Supplementary Note. Sequential substitutions in a three-helix-site minibinder against an FlgO domain-containing protein

An aspartate near the target's C-terminal end, at the edge of a strand, is the most distinctive feature of this site: it offers a negative charge beside an otherwise largely greasy helical surface. The target is an FlgO domain-containing protein from a Spirochaetota bacterium, and the binder is a 94-residue helical minibinder. Structures and binding outcomes alike were computed, the outcomes being judged from the interfaces of predicted structures; nothing was measured.

Target sequence: MNIKSYPTGKIALFIVLTGLLTSCAVKSDSLKNGNSTFTINDPKFEESAEDSKKPEDGLEYVQAKTIGDEAREKTLKMLFDRSISHLVEYSTYRITEATPAALLPILPAEDELSINAEHFYDHLLRSMSENRQLKNIKRKDPRTIIKKKKLSLADVVDGSSAPMVGKMLGAELLIVGKLYKKGDFFELFLKLLSVETGEVLSVVKANIDTDLGL
Starting binder sequence: MSEEEIEKLIKEYEKKIEELSKKLDKKTRKRFQRIQKEINEYLEGMGNEPKLQFKQAMYQILKQYVEGKISTNEFINLLTLLKYLAQEYLRRLQ

Here is the predicted structure of the unmutated complex.
Amino acid sequence: MNIKSYPTGKIALFIVLTGLLTSCAVKSDSLKNGNSTFTINDPKFEESAEDSKKPEDGLEYVQAKTIGDEAREKTLKMLFDRSISHLVEYSTYRITEATPAALLPILPAEDELSINAEHFYDHLLRSMSENRQLKNIKRKDPRTIIKKKKLSLADVVDGSSAPMVGKMLGAELLIVGKLYKKGDFFELFLKLLSVETGEVLSVVKANIDTDLGL
Amino acid sequence: MSEEEIEKLIKEYEKKIEELSKKLDKKTRKRFQRIQKEINEYLEGMGNEPKLQFKQAMYQILKQYVEGKISTNEFINLLTLLKYLAQEYLRRLQ
């Protein structure tokens, strides 16, 4: 097979890059429920349903029109899909399908990280919605509950109030996170909590190149 | 394709990448070299066939940038995607 010098437009280049992962995944049939975090079917690199939402005339598609923007969004999706899968996989409590779960807004360790924390929160919500072992509970806004209880996000994420917020959301599992910046990376720490017991079931640290920031 | 043919192609792409990288300005070259080093570290854990594919992808991204067909932001974001793809590929290997 001759694969040198592939003449590409921007779309063809993106297809070549995403195809690399498909080649590796063909050999993973011996581990259907192990540490595998990627699904291998063709649609795994196509746009998800989230890509087509939110069009309003006059404001739609002002963002994300370049292949670079698409690459950044794909990279973040891959990172957060993996992070969610790892939280579920490494949980000390076995998580079966469709367990009710909620995600709290990401606490920025510094105010300067607030925009990045919001952006990563949105991506994590999408990744949670795609994980089959979680049923993402979206009926209530966590920020409304936190404010109603006269708490700050820091009180909840750094303190012991997260299980109460999870219970009010109707979740059995709660994901909380805190975002730091260290050199050329954002460091995102995520915890999976049992709402019933308050116990930390798993933790994940994601390193995110600062180039992937807005 | 034989193992020797694949190794020859890898070396050809490495040479092409090195030649094109000399056309980058100082700031962009430093960022490219950092990402390239990280990718190459992952590639050392792979067989030659996937290694060739990653080298070809890196060459194409660099070529598109040097030819002015993608912006610096697009260049960096595509390279960063390639890095995370290489990391994930390596993780999936036994």

The aspartate is Asp209. In the starting model, binder Lys83 formed a salt bridge with it and binder Tyr84 hydrogen-bonded to it, while binder Arg31 paired with target Asp211. Binder Leu82 and Leu85 lay against target Leu17, and binder Glu88 paired with target Arg82. Each design below was built on the current lead, which at first was this starting binder.

Design 1. Thr80Ile, on binder helix 4, ranked far better than the starting binder and became the current lead. Thr80 had packed only against target Leu212. Ile80 kept that contact and also reached Asp209 and Asp211. A plausible reason is that the larger, nonpolar side chain covered Leu212 more fully. Ile80 was carried forward.

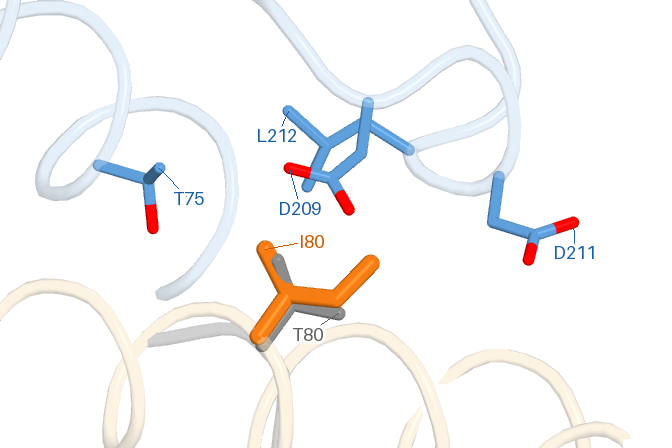
Close-up of Thr80Ile, with the old side chain in gray, the new one in orange and target residues Thr75, Asp209, Asp211 and Leu212 in blue. Here and below, any dashes link polar atoms that lie close in one sampled model; the text follows the consensus of the predictions, so the two can differ.

Design 2. Phe54Tyr + Ile70Phe, in helix 3 and the loop before helix 4, left predicted binding essentially unchanged, so the lead stayed as it was. Tyr54 still packed against target Leu20, as Phe54 had. Phe70 kept the contact with target Lys10 and added Leu13 and Ile67, but binder Ile61 lost Leu13 and binder Leu78 lost Leu17. These gains and losses may have offset each other.

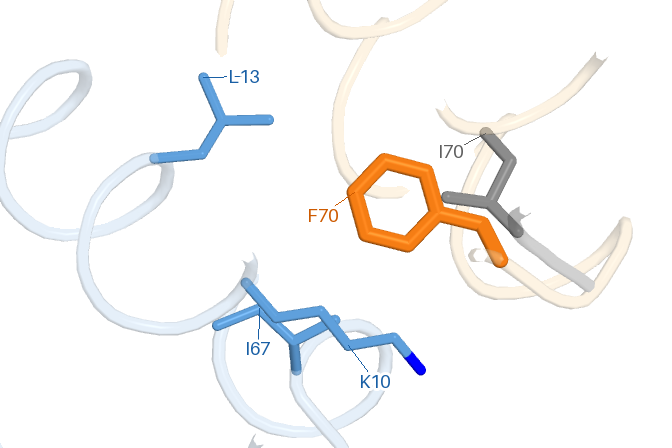
Close-up of Ile70Phe with target residues Lys10, Leu13 and Ile67.

Design 3. Gln64Arg, on helix 3, ranked worse than the current lead and was not kept. Gln64 had made only glancing contact with target Gly9, Lys10 and Leu13. In a shifted pose, Arg64 packed against Cys24 and Ala25 instead, while binder Ile61 lost both Leu13 and Leu17. One possible reason is that a bulky, charged side chain was poorly suited to this mostly nonpolar stretch.

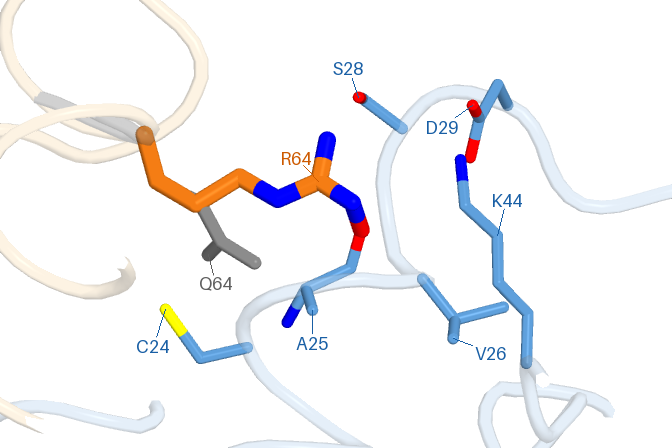
Close-up of Gln64Arg, the old binder laid onto the new pose, with target residues Cys24, Ala25, Val26, Ser28, Asp29 and Lys44.

Design 4. Leu78Met, on helix 4, was a poorer predicted binder, and the lead kept its leucine. Leu78 had packed against target Leu17, Ile67 and Ala71; Met78 held on to Ile67 alone. Both side chains are nonpolar, so the lost packing, rather than a change in polarity, probably accounts for the decline.

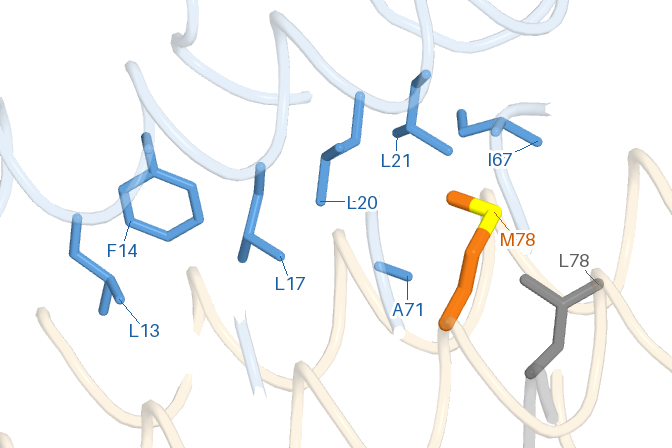
Close-up of Leu78Met with target residues Leu13, Phe14, Leu17, Leu20, Leu21, Ile67 and Ala71.

Design 5. Arg92Leu, near the end of helix 4, gave about the same predicted affinity as the current lead, which was retained. Arg92 had only brushed target Leu21, Cys24 and Ala25, and Leu92 made no lasting contact. The pose shifted, and the packing of helix 3 was rearranged: Phe54 exchanged Leu20 for Leu13, and Ile61 lost Leu13 and Leu17. With so little contact at position 92 beforehand, a small effect is unsurprising.

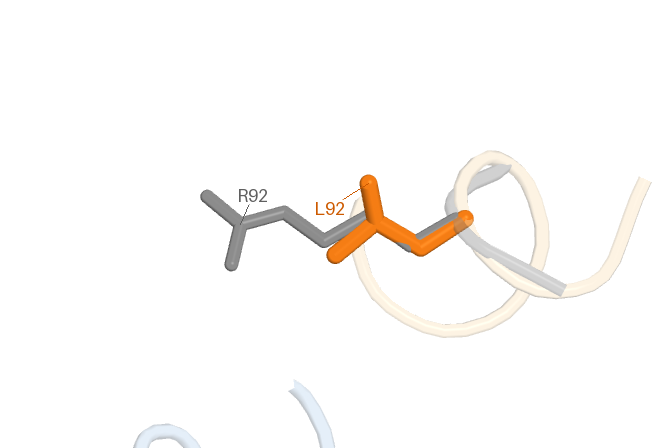
Close-up of Arg92Leu, the old binder laid onto the new pose, with no target residue close enough to be drawn.

Design 6. Arg34Lys + Lys83Ala, on helices 2 and 4, ranked far worse, and neither substitution was carried forward. In the lead, Arg34 had formed salt bridges with target Asp184 and Asp211, and Lys83 with Asp209. The variant's model was too uncertain for its new contacts to be read. Removing a positive charge that faced an acid may have contributed, but the two changes cannot be separated here.

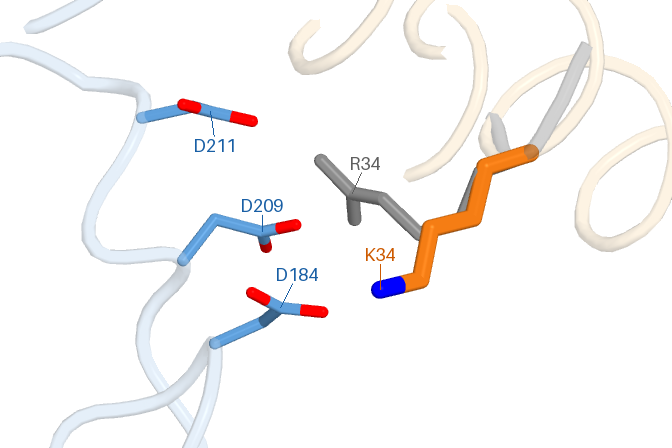
Close-up of Arg34Lys, the variant laid onto the earlier design's pose, with target residues Asp184, Asp209 and Asp211.

Design 7. Asn77Ile + Leu78Asp, neighbors on helix 4, sharply reduced predicted binding, and the lead was unaltered. The side chain of Asn77 had hydrogen-bonded to the backbone of target Gly68, and Leu78 had packed against Leu17, Ile67 and Ala71. No reliable interface was predicted for the pair. Placing a charged aspartate among nonpolar neighbors is a likely problem, though the loss of Asn77 may also have mattered.

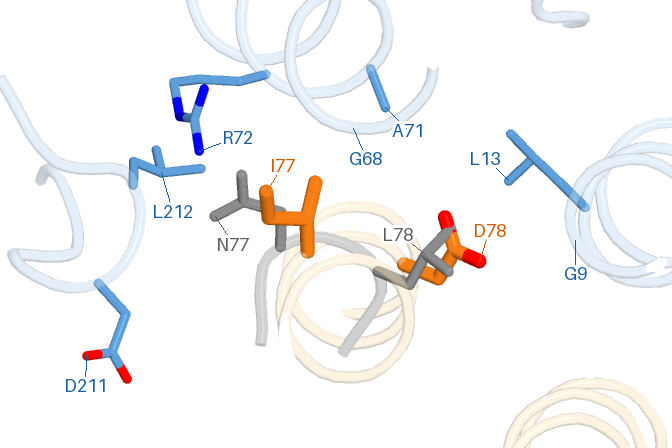
Close-up of Asn77Ile + Leu78Asp with target residues Gly9, Leu13, Gly68, Ala71, Arg72, Asp211 and Leu212.

Design 8. Glu88Ile, on helix 4, was expected to be a weaker binder than the current lead and was set aside. Glu88 had packed against target Leu21 and Met78; Ile88 kept only Met78. The pose also shifted, and binder Tyr89 lost Cys24. Arg82, which Glu88 had paired with in the starting model, lies nearby, so losing a negative charge here may have been unfavorable.

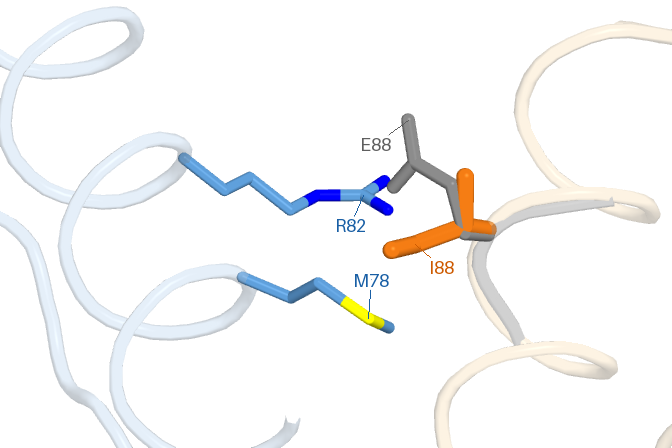
Close-up of Glu88Ile, the old binder laid onto the new pose, with target residues Met78 and Arg82.

Design 9. Asn73Lys + Leu85Ile, both on helix 4, ranked better than the current lead and replaced it. Asn73 had made no lasting contact with the target, whereas Lys73 formed a salt bridge with Asp69, despite sitting close to the like-charged Arg72. Ile85 packed against the same residues as Leu85 had: Leu17, Leu21 and Met78. The new salt bridge offers a reasonable explanation, but the substitutions were not tested apart. Both were carried forward alongside Ile80.

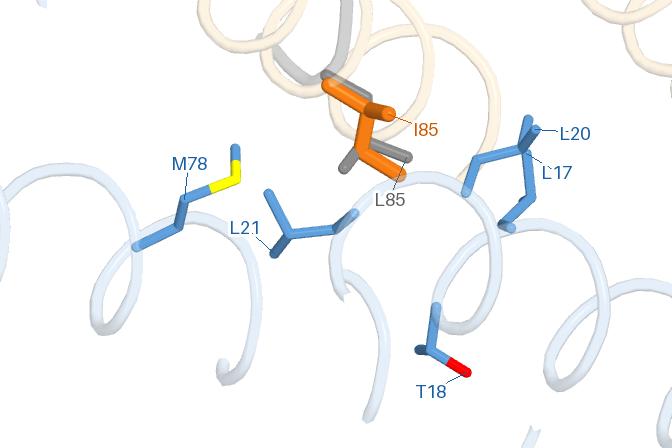
Close-up of Leu85Ile with target residues Leu17, Thr18, Leu20, Leu21 and Met78.

Design 10. Lys69Glu + Ile70Leu, in the loop before helix 4, produced no real change in predicted affinity, and the lead stood. The backbone of Lys69 had hydrogen-bonded to target Lys10; Glu69 made only slight contact with that residue. Leu70 packed against Lys10 just as Ile70 had. Binder Glu74 gained packing against Lys10, which may have helped to balance the lost hydrogen bond.

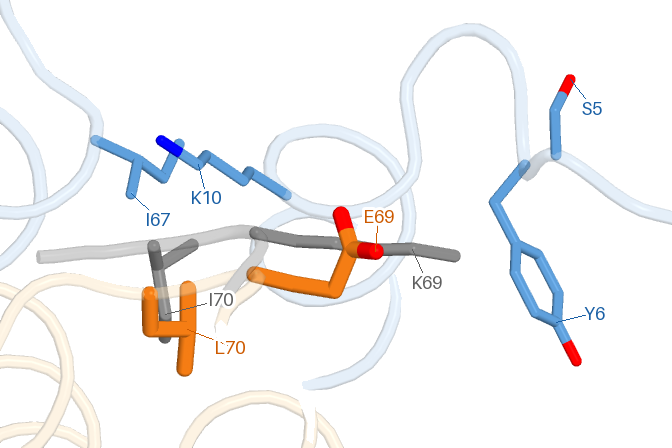
Close-up of Lys69Glu + Ile70Leu with target residues Ser5, Tyr6, Lys10 and Ile67.

Design 11. Arg34Lys + Arg91Tyr, on helices 2 and 4, ranked worse, leaving the lead in place. Arg34 had formed salt bridges with target Asp184, Asp209 and Asp211, of which Lys34 kept only the one to Asp184. Arg91 had packed against the like-charged Arg82, while Tyr91 lightly touched His86, Glu89 and Tyr90. The lost salt bridges are the likelier cause, but the pairing leaves this unproven.

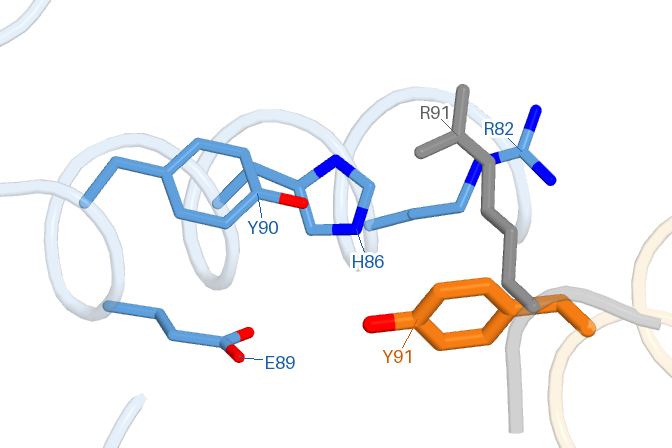
Close-up of Arg91Tyr with target residues Arg82, His86, Glu89 and Tyr90.

Design 12. Ile85Phe, on helix 4, was a poorer predicted binder than the current lead, which kept its isoleucine. Phe85 still packed against target Leu17 and Met78 and added Leu13 and Val16, but it gave up Leu21. Binder Tyr84 also lost its packing against Asp209. The ring may simply have been too large for this position.

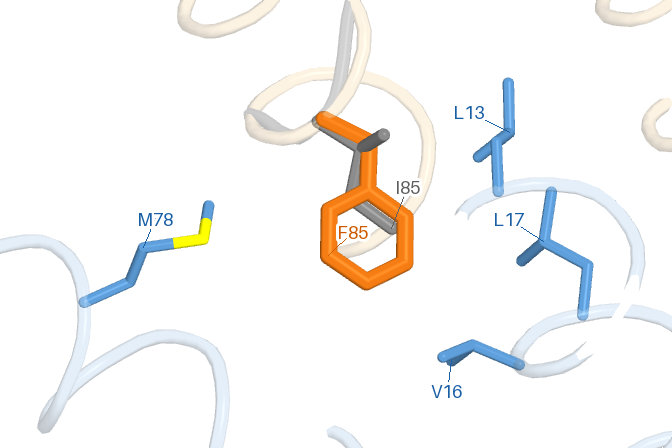
Close-up of Ile85Phe, the old binder laid onto the new pose, with target residues Leu13, Val16, Leu17 and Met78.

Design 13. Glu38Gln, on helix 2, left predicted binding much as it was, and the lead was not updated. Glu38 had sat close to the like-charged target Asp209. Gln38 removed that clash of charges but made only faint contact with Asp209 and Phe185, and binder Leu81 lost Thr75. The repulsion was perhaps too weak for its removal to count.

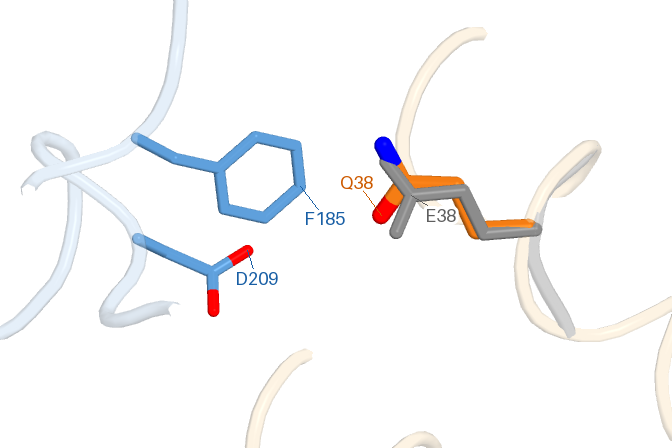
Close-up of Glu38Gln, the old binder laid onto the new pose, with target residues Phe185 and Asp209.

Design 14. Leu78Phe, on helix 4, reduced predicted binding, so leucine remained in the lead. Leu78 had packed against target Ala71 in this version of the lead. Phe78 retained that contact and added Leu13, Phe14, Leu17 and Ile67, while binder Asn77 lost its packing against Leu212. The contacts do not explain the result: the substituted residue gained more packing than was lost next to it.

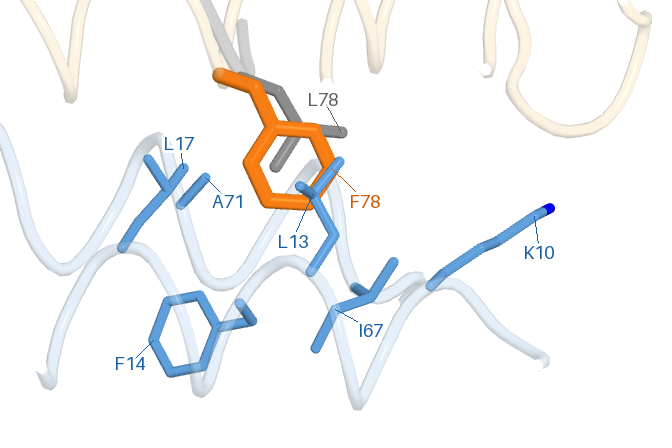
Close-up of Leu78Phe with target residues Lys10, Leu13, Phe14, Leu17, Ile67 and Ala71.

Design 15. Ile61Val + Tyr89Lys, on helices 3 and 4, was predicted to bind about as well as the current lead and did not displace it. Val61 kept target Leu13 and added Leu17. Tyr89 had packed against Cys24, whereas Lys89 only grazed residues Leu20 to Ser23. Val61 is still a nonpolar side chain against leucines, which fits the small effect there; any cost at position 89 may have been masked.

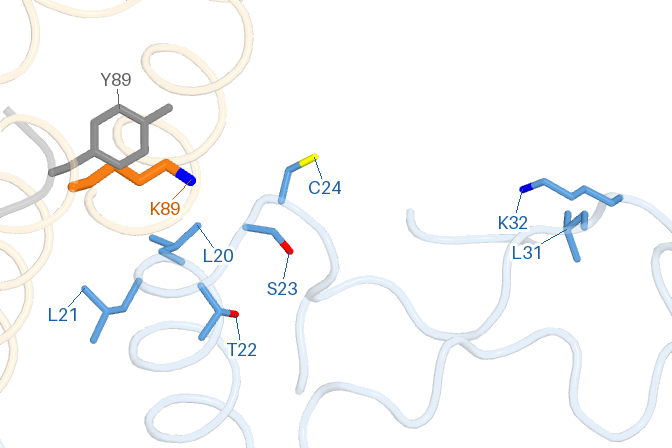
Close-up of Tyr89Lys with target residues Leu20, Leu21, Thr22, Ser23, Cys24, Leu31 and Lys32.

Design 16. Glu49His + Leu93Met, on helices 3 and 4, ranked level with the current lead, which was kept. None of the four side chains, old or new, held a lasting contact with the target. The one change recorded at the interface was indirect, with binder Leu78 regaining Leu17. Distance from the target is probably why so little happened.

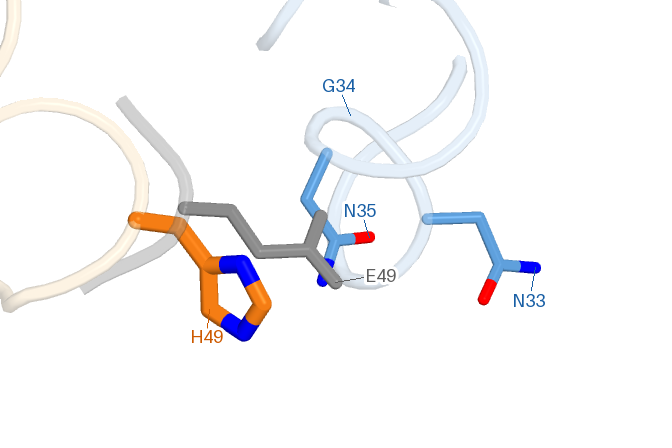
Close-up of Glu49His with target residues Asn33, Gly34 and Asn35.

Design 17. Tyr13Phe + Ile85Asn, on helices 1 and 4, ranked far worse than the current lead and was rejected. Tyr13 had barely met target Met1, and Phe13 did not hold even that. Ile85 had packed against Leu17, Leu21 and Met78, but Asn85 made only weak contact with Leu17 and Met78. The pose shifted, and Tyr84 lost its hydrogen bond to the backbone of Asn207. A polar side chain in a nonpolar setting is the probable cause, although Tyr13Phe was present too.

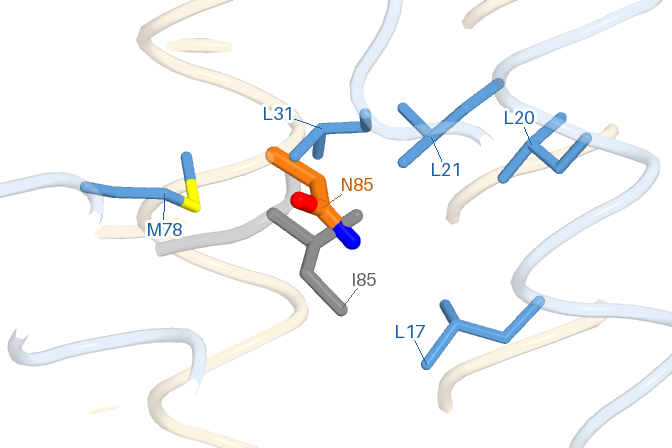
Close-up of Ile85Asn with target residues Leu17, Leu20, Leu21, Leu31 and Met78.

Design 18. Lys63Arg + Gln87Trp, on helices 3 and 4, was expected to be a weaker binder, and the lead was unchanged. Neither Lys63 nor Arg63 held a lasting target contact. Gln87 had hydrogen-bonded to target Arg82; Trp87 packed against Arg82 and Leu79 instead, and Tyr84 lost its packing against Asp209. Trading a polar partner for a large aromatic one may have been unfavorable, though the pair was not separated.

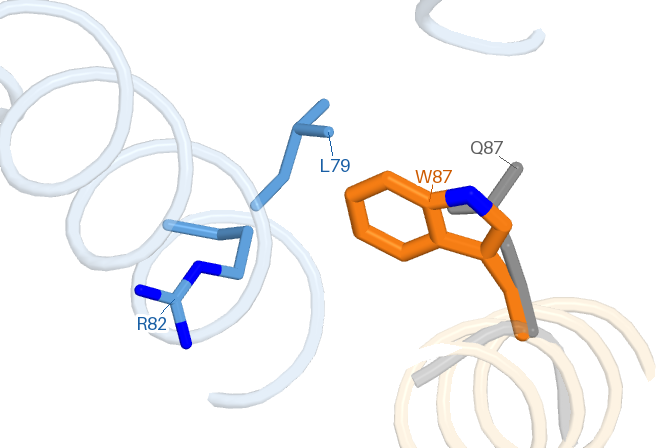
Close-up of Gln87Trp, the old binder laid onto the new pose, with target residues Leu79 and Arg82.

The best design overall was therefore Design 9, which carried Asn73Lys, Thr80Ile and Leu85Ile and ranked far better than the starting binder.

Final binder sequence: MSEEEIEKLIKEYEKKIEELSKKLDKKTRKRFQRIQKEINEYLEGMGNEPKLQFKQAMYQILKQYVEGKISTKEFINLLILLKYIAQEYLRRLQ

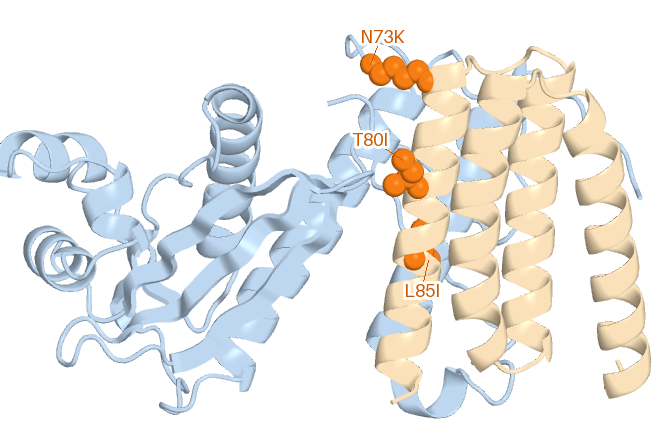
The whole final complex, with the target in pale blue, the binder in pale orange and the side chains that differ from the start as orange spheres.

What the target wants from a binder. The predictions favored a fourth helix that combines nonpolar and charged contacts. Position 80 wanted a nonpolar side chain beside Leu212, and isoleucine there gave the clearest gain. Position 85, facing Leu17, Leu21 and Met78, suited a mid-sized aliphatic residue: phenylalanine was predicted to be worse, and asparagine far worse in a paired design. Position 78 favored leucine over methionine and phenylalanine, and aspartate fared very badly there alongside a second change.

Around Asp184, Asp209 and Asp211, the models favored positive charge, supplied by Arg31, Arg34 and Lys83. Both designs that altered Arg34 lost ground, but each held another substitution, so its own share remains uncertain. Lys73, opposite Asp69, is promising with the same reservation. Near Arg82, the predictions favored keeping Glu88, and perhaps Gln87. Gln64 was better left alone than replaced by arginine.

Positions 38 and 92 tolerated the single substitutions tried, and the paired changes at 54 and 70, 61 and 89, 69 and 70, and 49 and 93 were also close to neutral. The main things to avoid were polar or charged side chains in the nonpolar strip, oversized rings at positions 78 and 85, and loss of positive charge facing the aspartates. Added contacts alone were not a reliable guide, as Leu78Phe showed.